Client: The target is a surface antigen from Faunimonas pinastri: MHKVLAAAFGLILTGCACGDCGRVHPPVGLGRMSHATVEGLVGKRVGRTLADDDIAKGEAAEFRALEFSRGSAVEWHSTIDDSHGKVVAGDTSRINDLTCRRYTHTVYILGRPQVGSGTACRQINGSWRLINN

The starting nanobody is: QVQLVESGGGLVQVGGSLRLSCVVSGSFDSNAVMGWYRQAPGKRREMVADINFLGYTNYAGSVKGRFTISRDNAKKTSYLQMNNVKPEDTGVYYCRLDDFPDYWGQGTQVTVSS

A model of the two together, with the target as the first chain:
Amino acid sequence: MHKVLAAAFGLILTGCACGDCGRVHPPVGLGRMSHATVEGLVGKRVGRTLADDDIAKGEAAEFRALEFSRGSAVEWHSTIDDSHGKVVAGDTSRINDLTCRRYTHTVYILGRPQVGSGTACRQINGSWRLINN
Amino acid sequence: QVQLVESGGGLVQVGGSLRLSCVVSGSFDSNAVMGWYRQAPGKRREMVADINFLGYTNYAGSVKGRFTISRDNAKKTSYLQMNNVKPEDTGVYYCRLDDFPDYWGQGTQVTVSS
């Protein structure tokens, strides 16, 4: 499967193709190692038909809302069509010593909204995981 | 028990630079998000920048590319480097620790003059 990486040029280079697209690719190697992931709503409960890149944008928006927002919406937009989404996180709470937040992700596909809600908890490794729905 | 003390505010000319610091004392969750907010006269307090314990950042659109947040976990300190400041950056800057409940500093004034 080693030749699959011939297309990897497009992902990394696309991120840099617009000439330092707002510092999306600092020094190669360690600059953007891991960011916390979300096992959340998009791609599972809403937006199941989204392209993989748009699911990734939605997951990044879920992470930003859960980690940083205080009720402000976090929006994302597809680069290939008019699909987009909006994530709003609510108040924090504690469940088994984990920080948890209820949140809503609205995904628009062909102008029609799909709304999902759930509670996610921050894990020890910095990721967020949706708990029972 | 947790206290936040800002420093580094003051008068700065348009296009200049200023660095704010916030030292946190007391015991808090290492996963807590550190942040900077600001409030101009007659306006609501708004988020400027946030940083988590792994160094992932979030910026208000109005400051992206001009301001940089960083943190030193060993010193329990966050920094806001303000470059190319504009008149609309004038306000009271508050540091924040998001550790349920939220903790806030008392604020430091930044005034951008021509």

Where do they meet?

Consultant: Numbering each chain sequentially, without an antibody scheme, binder CDR2 covers the target's helical F63, R64 and E67 and the adjoining loop's F68. CDR3 reaches target loop residue R70 and strand residues T92 and R94, while CDR1 touches both regions. All structures and outcomes here are computed, not measured.

Client: What does N58→L in the binder's CDR2 do?

Consultant: It gives a large predicted gain and becomes the working design. Leucine gives up asparagine's hydrogen bond to target R64 but rests against G22, R64 and F68, suggesting this spot suits a nonpolar side chain. Binder T57 also gains a backbone hydrogen bond with target H25.

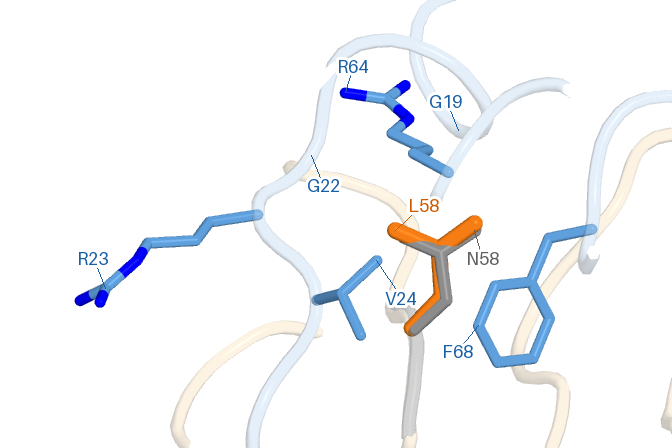
N58→L near target G22, R64 and F68, with the old side chain gray, the new orange and target residues blue. In every panel, a dashed line is a polar contact in that particular model; the text follows the consensus of the predictions, so the two can differ.

Client: And P101→G in CDR3?

Consultant: The modelled interaction gets stronger, so this carries forward. Proline has no steady contact, whereas glycine's backbone hydrogen-bonds to target R70, perhaps because the loop is freer. The pose shifts: binder N31 and D50 gain hydrogen bonds to target T99 and S69 respectively, while binder D102 loses its R70 salt bridge.

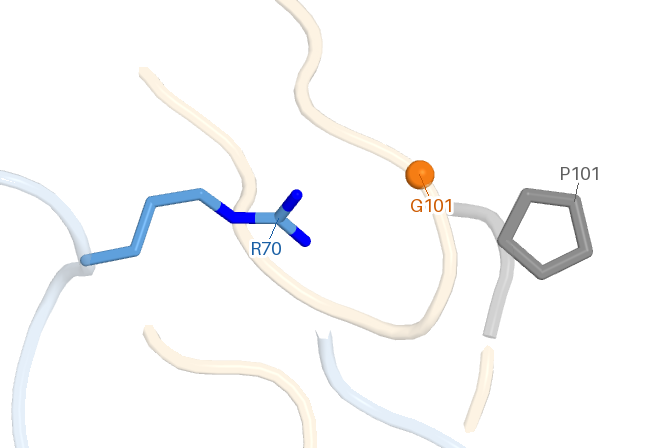
P101→G beside target R70.

Client: What about F53→V in CDR2?

Consultant: A predicted loss. Phenylalanine lies against target R122, which the shorter valine apparently cannot reach, and binder L54 loses touch with target M33.

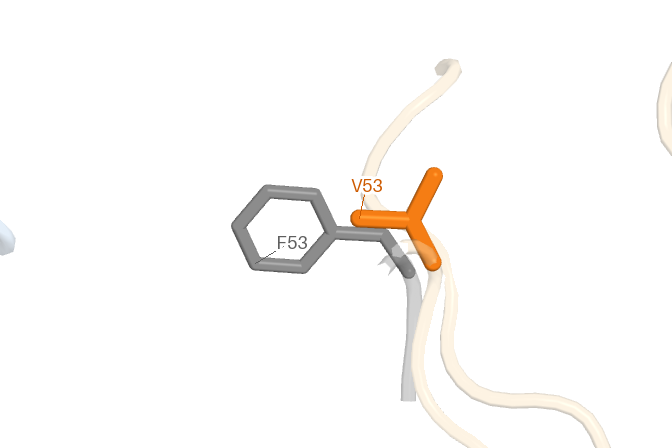
F53→V, with no target residue close enough to draw.

Client: N52→H in CDR2, with D98→E and D99→Y in CDR3?

Consultant: The modelled interaction gets much weaker, with no reliable pose. In the working design, N52 hydrogen-bonds to target E67, D98 forms salt bridges with target R70 and R101, and D99's backbone bonds to R70 and T92. Disturbing any of these could be responsible.

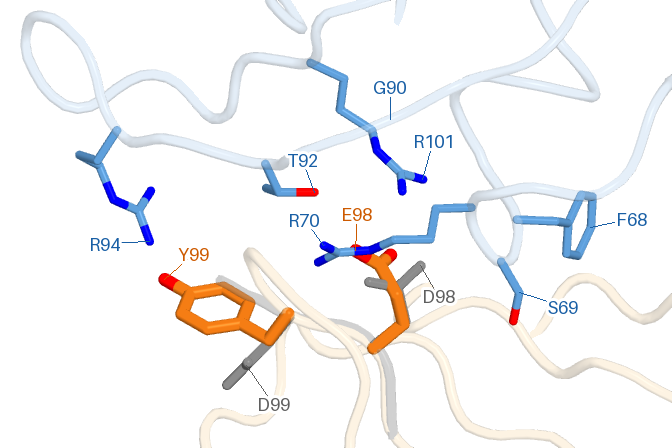
D98→E and D99→Y overlaid on the earlier pose, near target R70, T92 and R101.

Client: How about L54→P in CDR2, plus R96→Q and G101→L in CDR3?

Consultant: The predicted loss is large, and the binder's placement is uncertain. L54 normally touches target L30 and M33, while R96 and G101 hydrogen-bond to target R70. Proline might distort CDR2, but its effect isn't isolated.

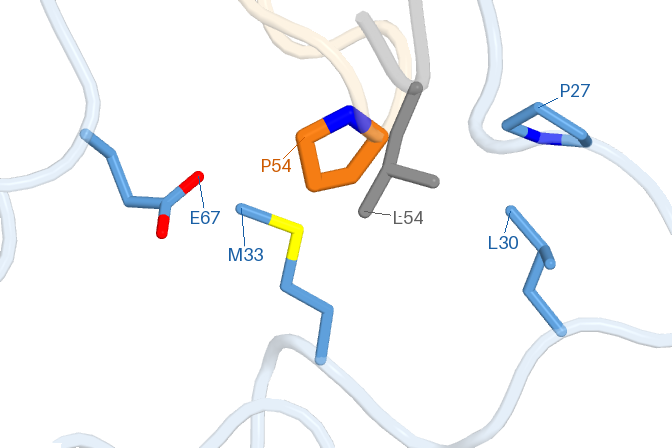
L54→P overlaid on the earlier pose, near target L30 and M33.

Client: N52→M alone?

Consultant: This greatly weakens the modelled interaction, leaving no dependable pose. Asparagine sits against target F68 while bonding to E67; methionine is longer and cannot donate that hydrogen bond, which may explain it.

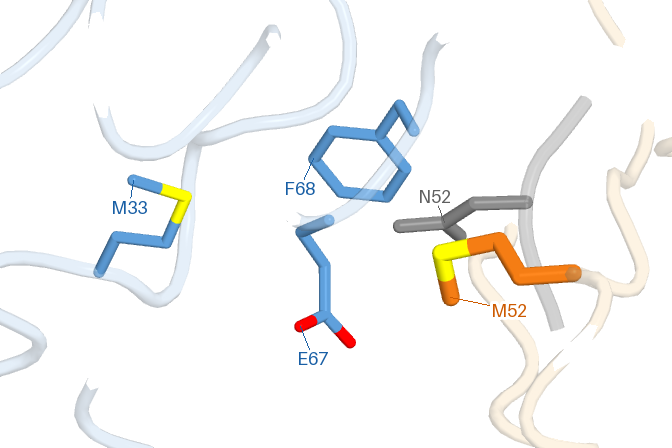
N52→M near target M33, E67 and F68.

Client: G55→F in CDR2, with R96→A and F100→I in CDR3?

Consultant: A large predicted loss, without a trustworthy pose. G55 has no steady contact to lose, but the other changes remove the arginine bonding to target R70's backbone and the ring covering target T92, S93 and R94. Their effects can't be separated.

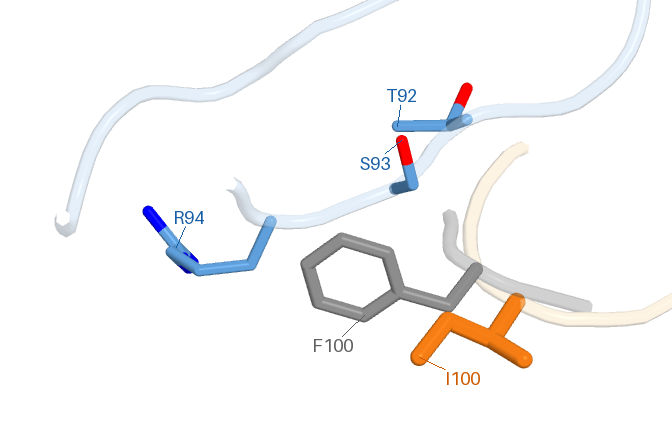
F100→I overlaid on the earlier pose, near target T92, S93 and R94.

Client: What happens with F100→W?

Consultant: The modelled interaction gets weaker. Tryptophan keeps target S93 and R94 but loses T92, so the bigger ring may fit this strand less well. Binder K64 newly touches target H25.

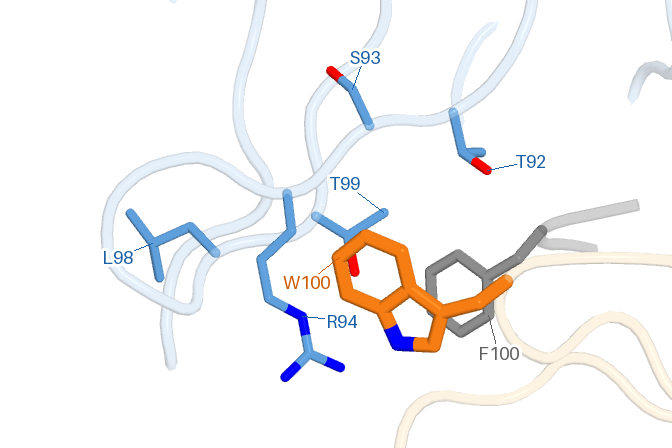
F100→W beside target T92, S93 and R94.

Client: And L54→G?

Consultant: The prediction is about level, and the working design stays. Leucine's contacts with target L30 and M33 give way to a faint touch on P27, and binder D99 loses its bond to target T92. Those contacts seem dispensable.

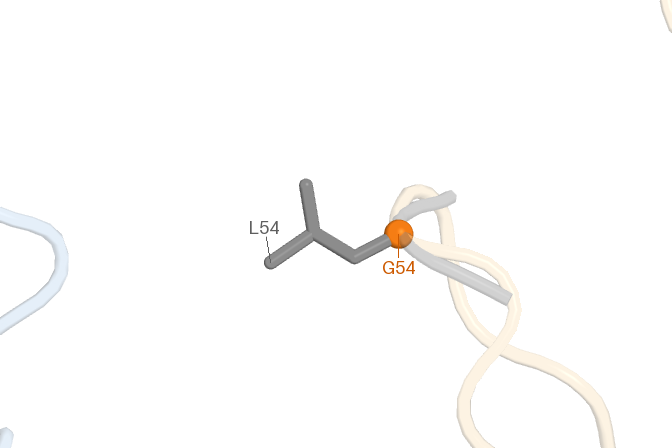
L54→G, with no target residue near enough to show.

Client: N52→Y?

Consultant: The predicted loss is large, and no credible pose emerges. Together with methionine and the histidine-containing design, this suggests the spot beside target E67 and F68 needs a small polar side chain.

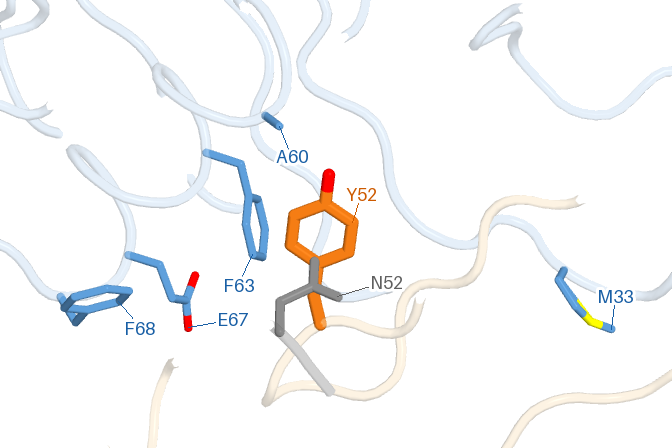
N52→Y near target F63, E67 and F68.

Client: What does G101→E do?

Consultant: The modelled interaction is essentially unchanged, so glycine stays. Glutamate only grazes target R70, but binder F100's backbone now bonds to it, possibly compensating. The L54 contact with target M33 and D99 bond to target T92 disappear. Removing proline may matter more than having glycine.

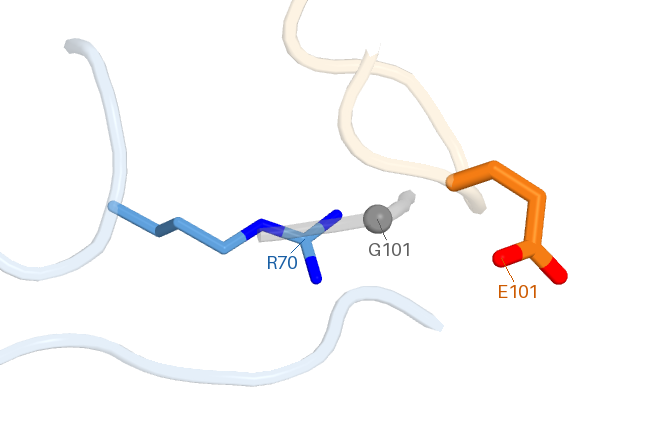
G101→E beside target R70.

Client: L54→Y and Y56→P in CDR2, with R96→Y?

Consultant: Together they make the modelled interaction far weaker, with no settled placement. They replace side chains touching target P26, P27, L30 and M33, plus the arginine bonding to R70. Every design replacing R96 so far fares badly, though none changes it alone.

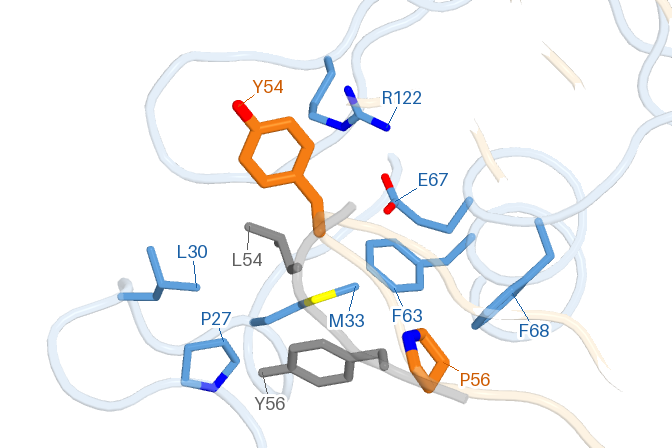
Y56→P and L54→Y overlaid on the earlier pose, near target P27, L30 and M33.

Client: T57→I in CDR2, with D99→Y and D102→N in CDR3?

Consultant: A large predicted loss. I57 bonds backbone to backbone with target H25, but Y99 lacks aspartate's backbone bonds to target R70 and T92, and N102 only skims R70. The shifted pose also loses bonds to target S69 and T99. Removing negative charge near target arginines plausibly hurts.

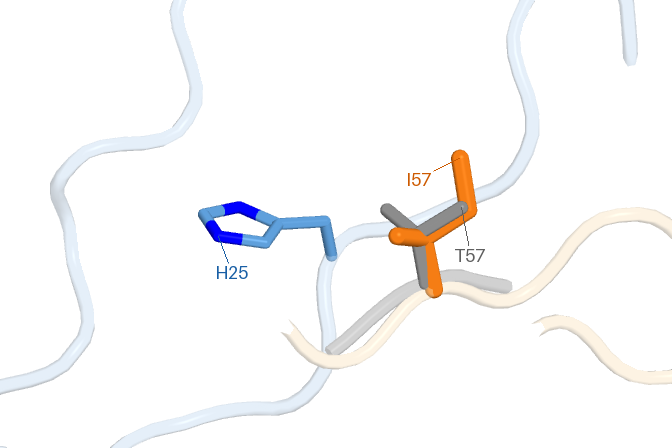
T57→I beside target H25.

Client: N31→F in CDR1, with F53→S and Y56→K?

Consultant: The modelled interaction gets stronger, making this the working design. Where asparagine hydrogen-bonds to target T99, phenylalanine nestles among T92, T99, R101, R122 and W128 in a shifted pose. S53 retains little contact with R122, and K56 leaves target P26, P27 and M33. The new ring probably outweighs those losses, though it isn't tested alone.

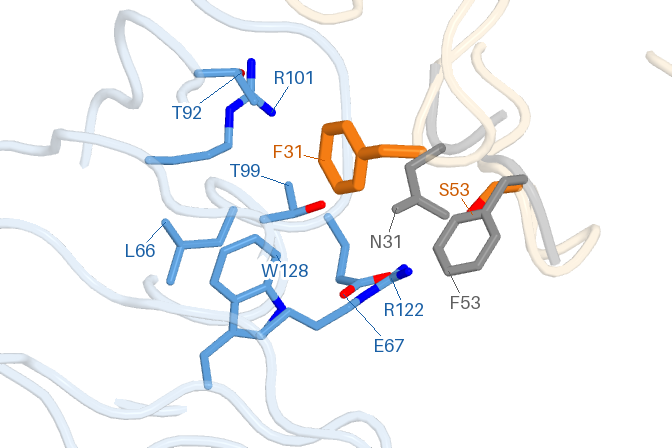
N31→F and F53→S near target T99, R101, R122 and W128.

Client: What about L58→P?

Consultant: That is a predicted loss. Both residues touch target R64 and F68, so the contacts don't explain it; proline may strain the backbone.

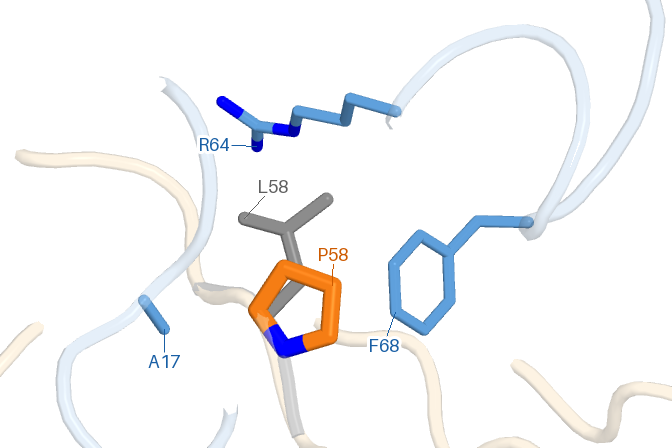
L58→P near target R64 and F68.

Client: T57→W, D99→S and F100→A?

Consultant: The modelled interaction weakens, and the pose moves. Position 57 hardly meets target F68 either way. Likelier causes are S99 losing the backbone bonds to target R70 and T92, and alanine being too small to cover T92 through R94.

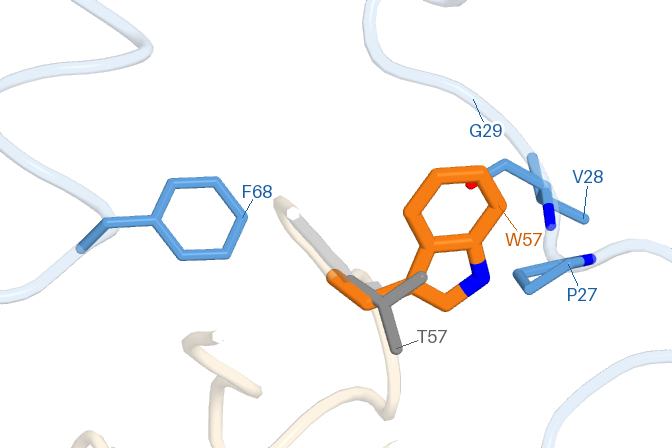
T57→W near target P27, V28, G29 and F68.

Client: L54→R, T57→K and F100→L?

Consultant: A predicted gain, and all three carry forward. Instead of leucine's contact with target R122, R54 makes a salt bridge with target E67 and a hydrogen bond to G126's backbone, plausibly offsetting R122's nearby positive charge. Binder S53 gains a hydrogen bond to R122. K57 stays peripheral, and L100 keeps phenylalanine's contacts. No single change can take the credit.

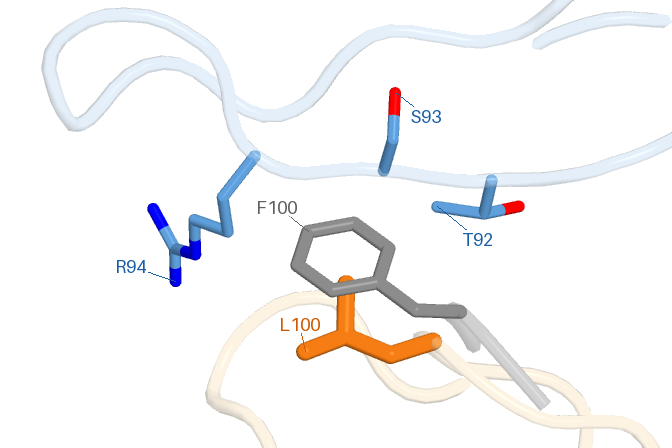
F100→L beside target T92, S93 and R94.

Client: F31→N, R54→L and L100→F?

Consultant: These reversions make the modelled interaction weaker. In a shifted pose, N31 only brushes target T99 and R122, and L54 lacks the E67 salt bridge. Position 100 keeps its contacts, which points toward the other two.

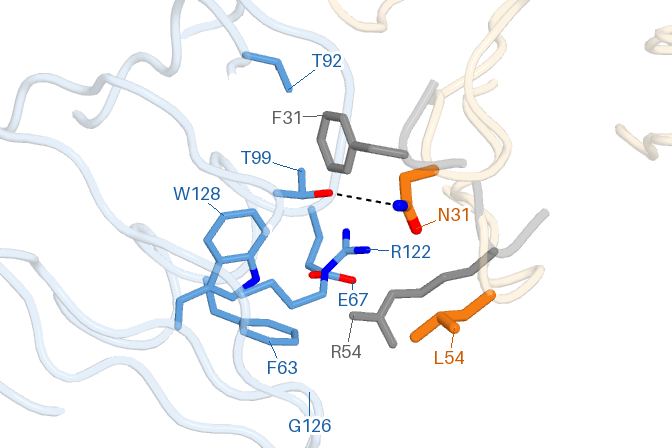
F31→N and R54→L near target E67, T99, R122 and W128.

Client: Which design is best overall?

Consultant: The one carrying N31→F, F53→S, L54→R, Y56→K, T57→K, N58→L, F100→L and P101→G, a large predicted gain over the start: QVQLVESGGGLVQVGGSLRLSCVVSGSFDSFAVMGWYRQAPGKRREMVADINSRGKKLYAGSVKGRFTISRDNAKKTSYLQMNNVKPEDTGVYYCRLDDLGDYWGQGTQVTVSS

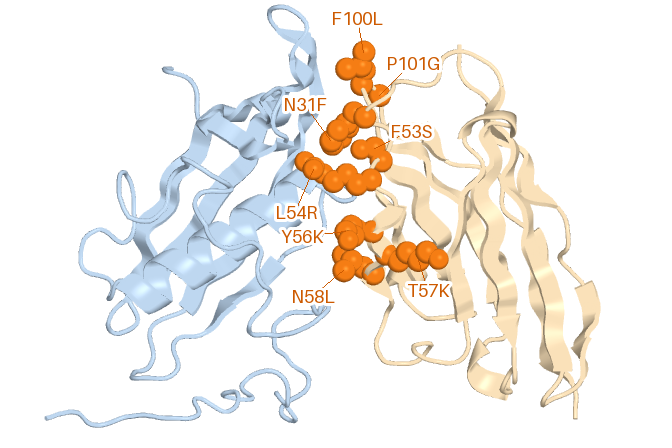
The final complex, with the target pale blue, the binder pale orange and changed side chains as orange spheres.

Client: So what does this target want from a binder?

Consultant: From single changes, the predictions favor leucine at binder position 58 against target R64 and F68, the small polar N52 bonding to target E67, and a proline-free backbone at 101.

Less directly, from combined changes, they favor an aromatic ring at 31 beside target W128, arginine at 54 reaching E67, and leucine or phenylalanine at 100 along the target's T92 to R94 strand. They also support keeping binder R96, D98 and D99 around target R70.

They argue against larger side chains at 52, proline at 58, tryptophan at 100 and, more tentatively, stripping acidic residues from CDR3.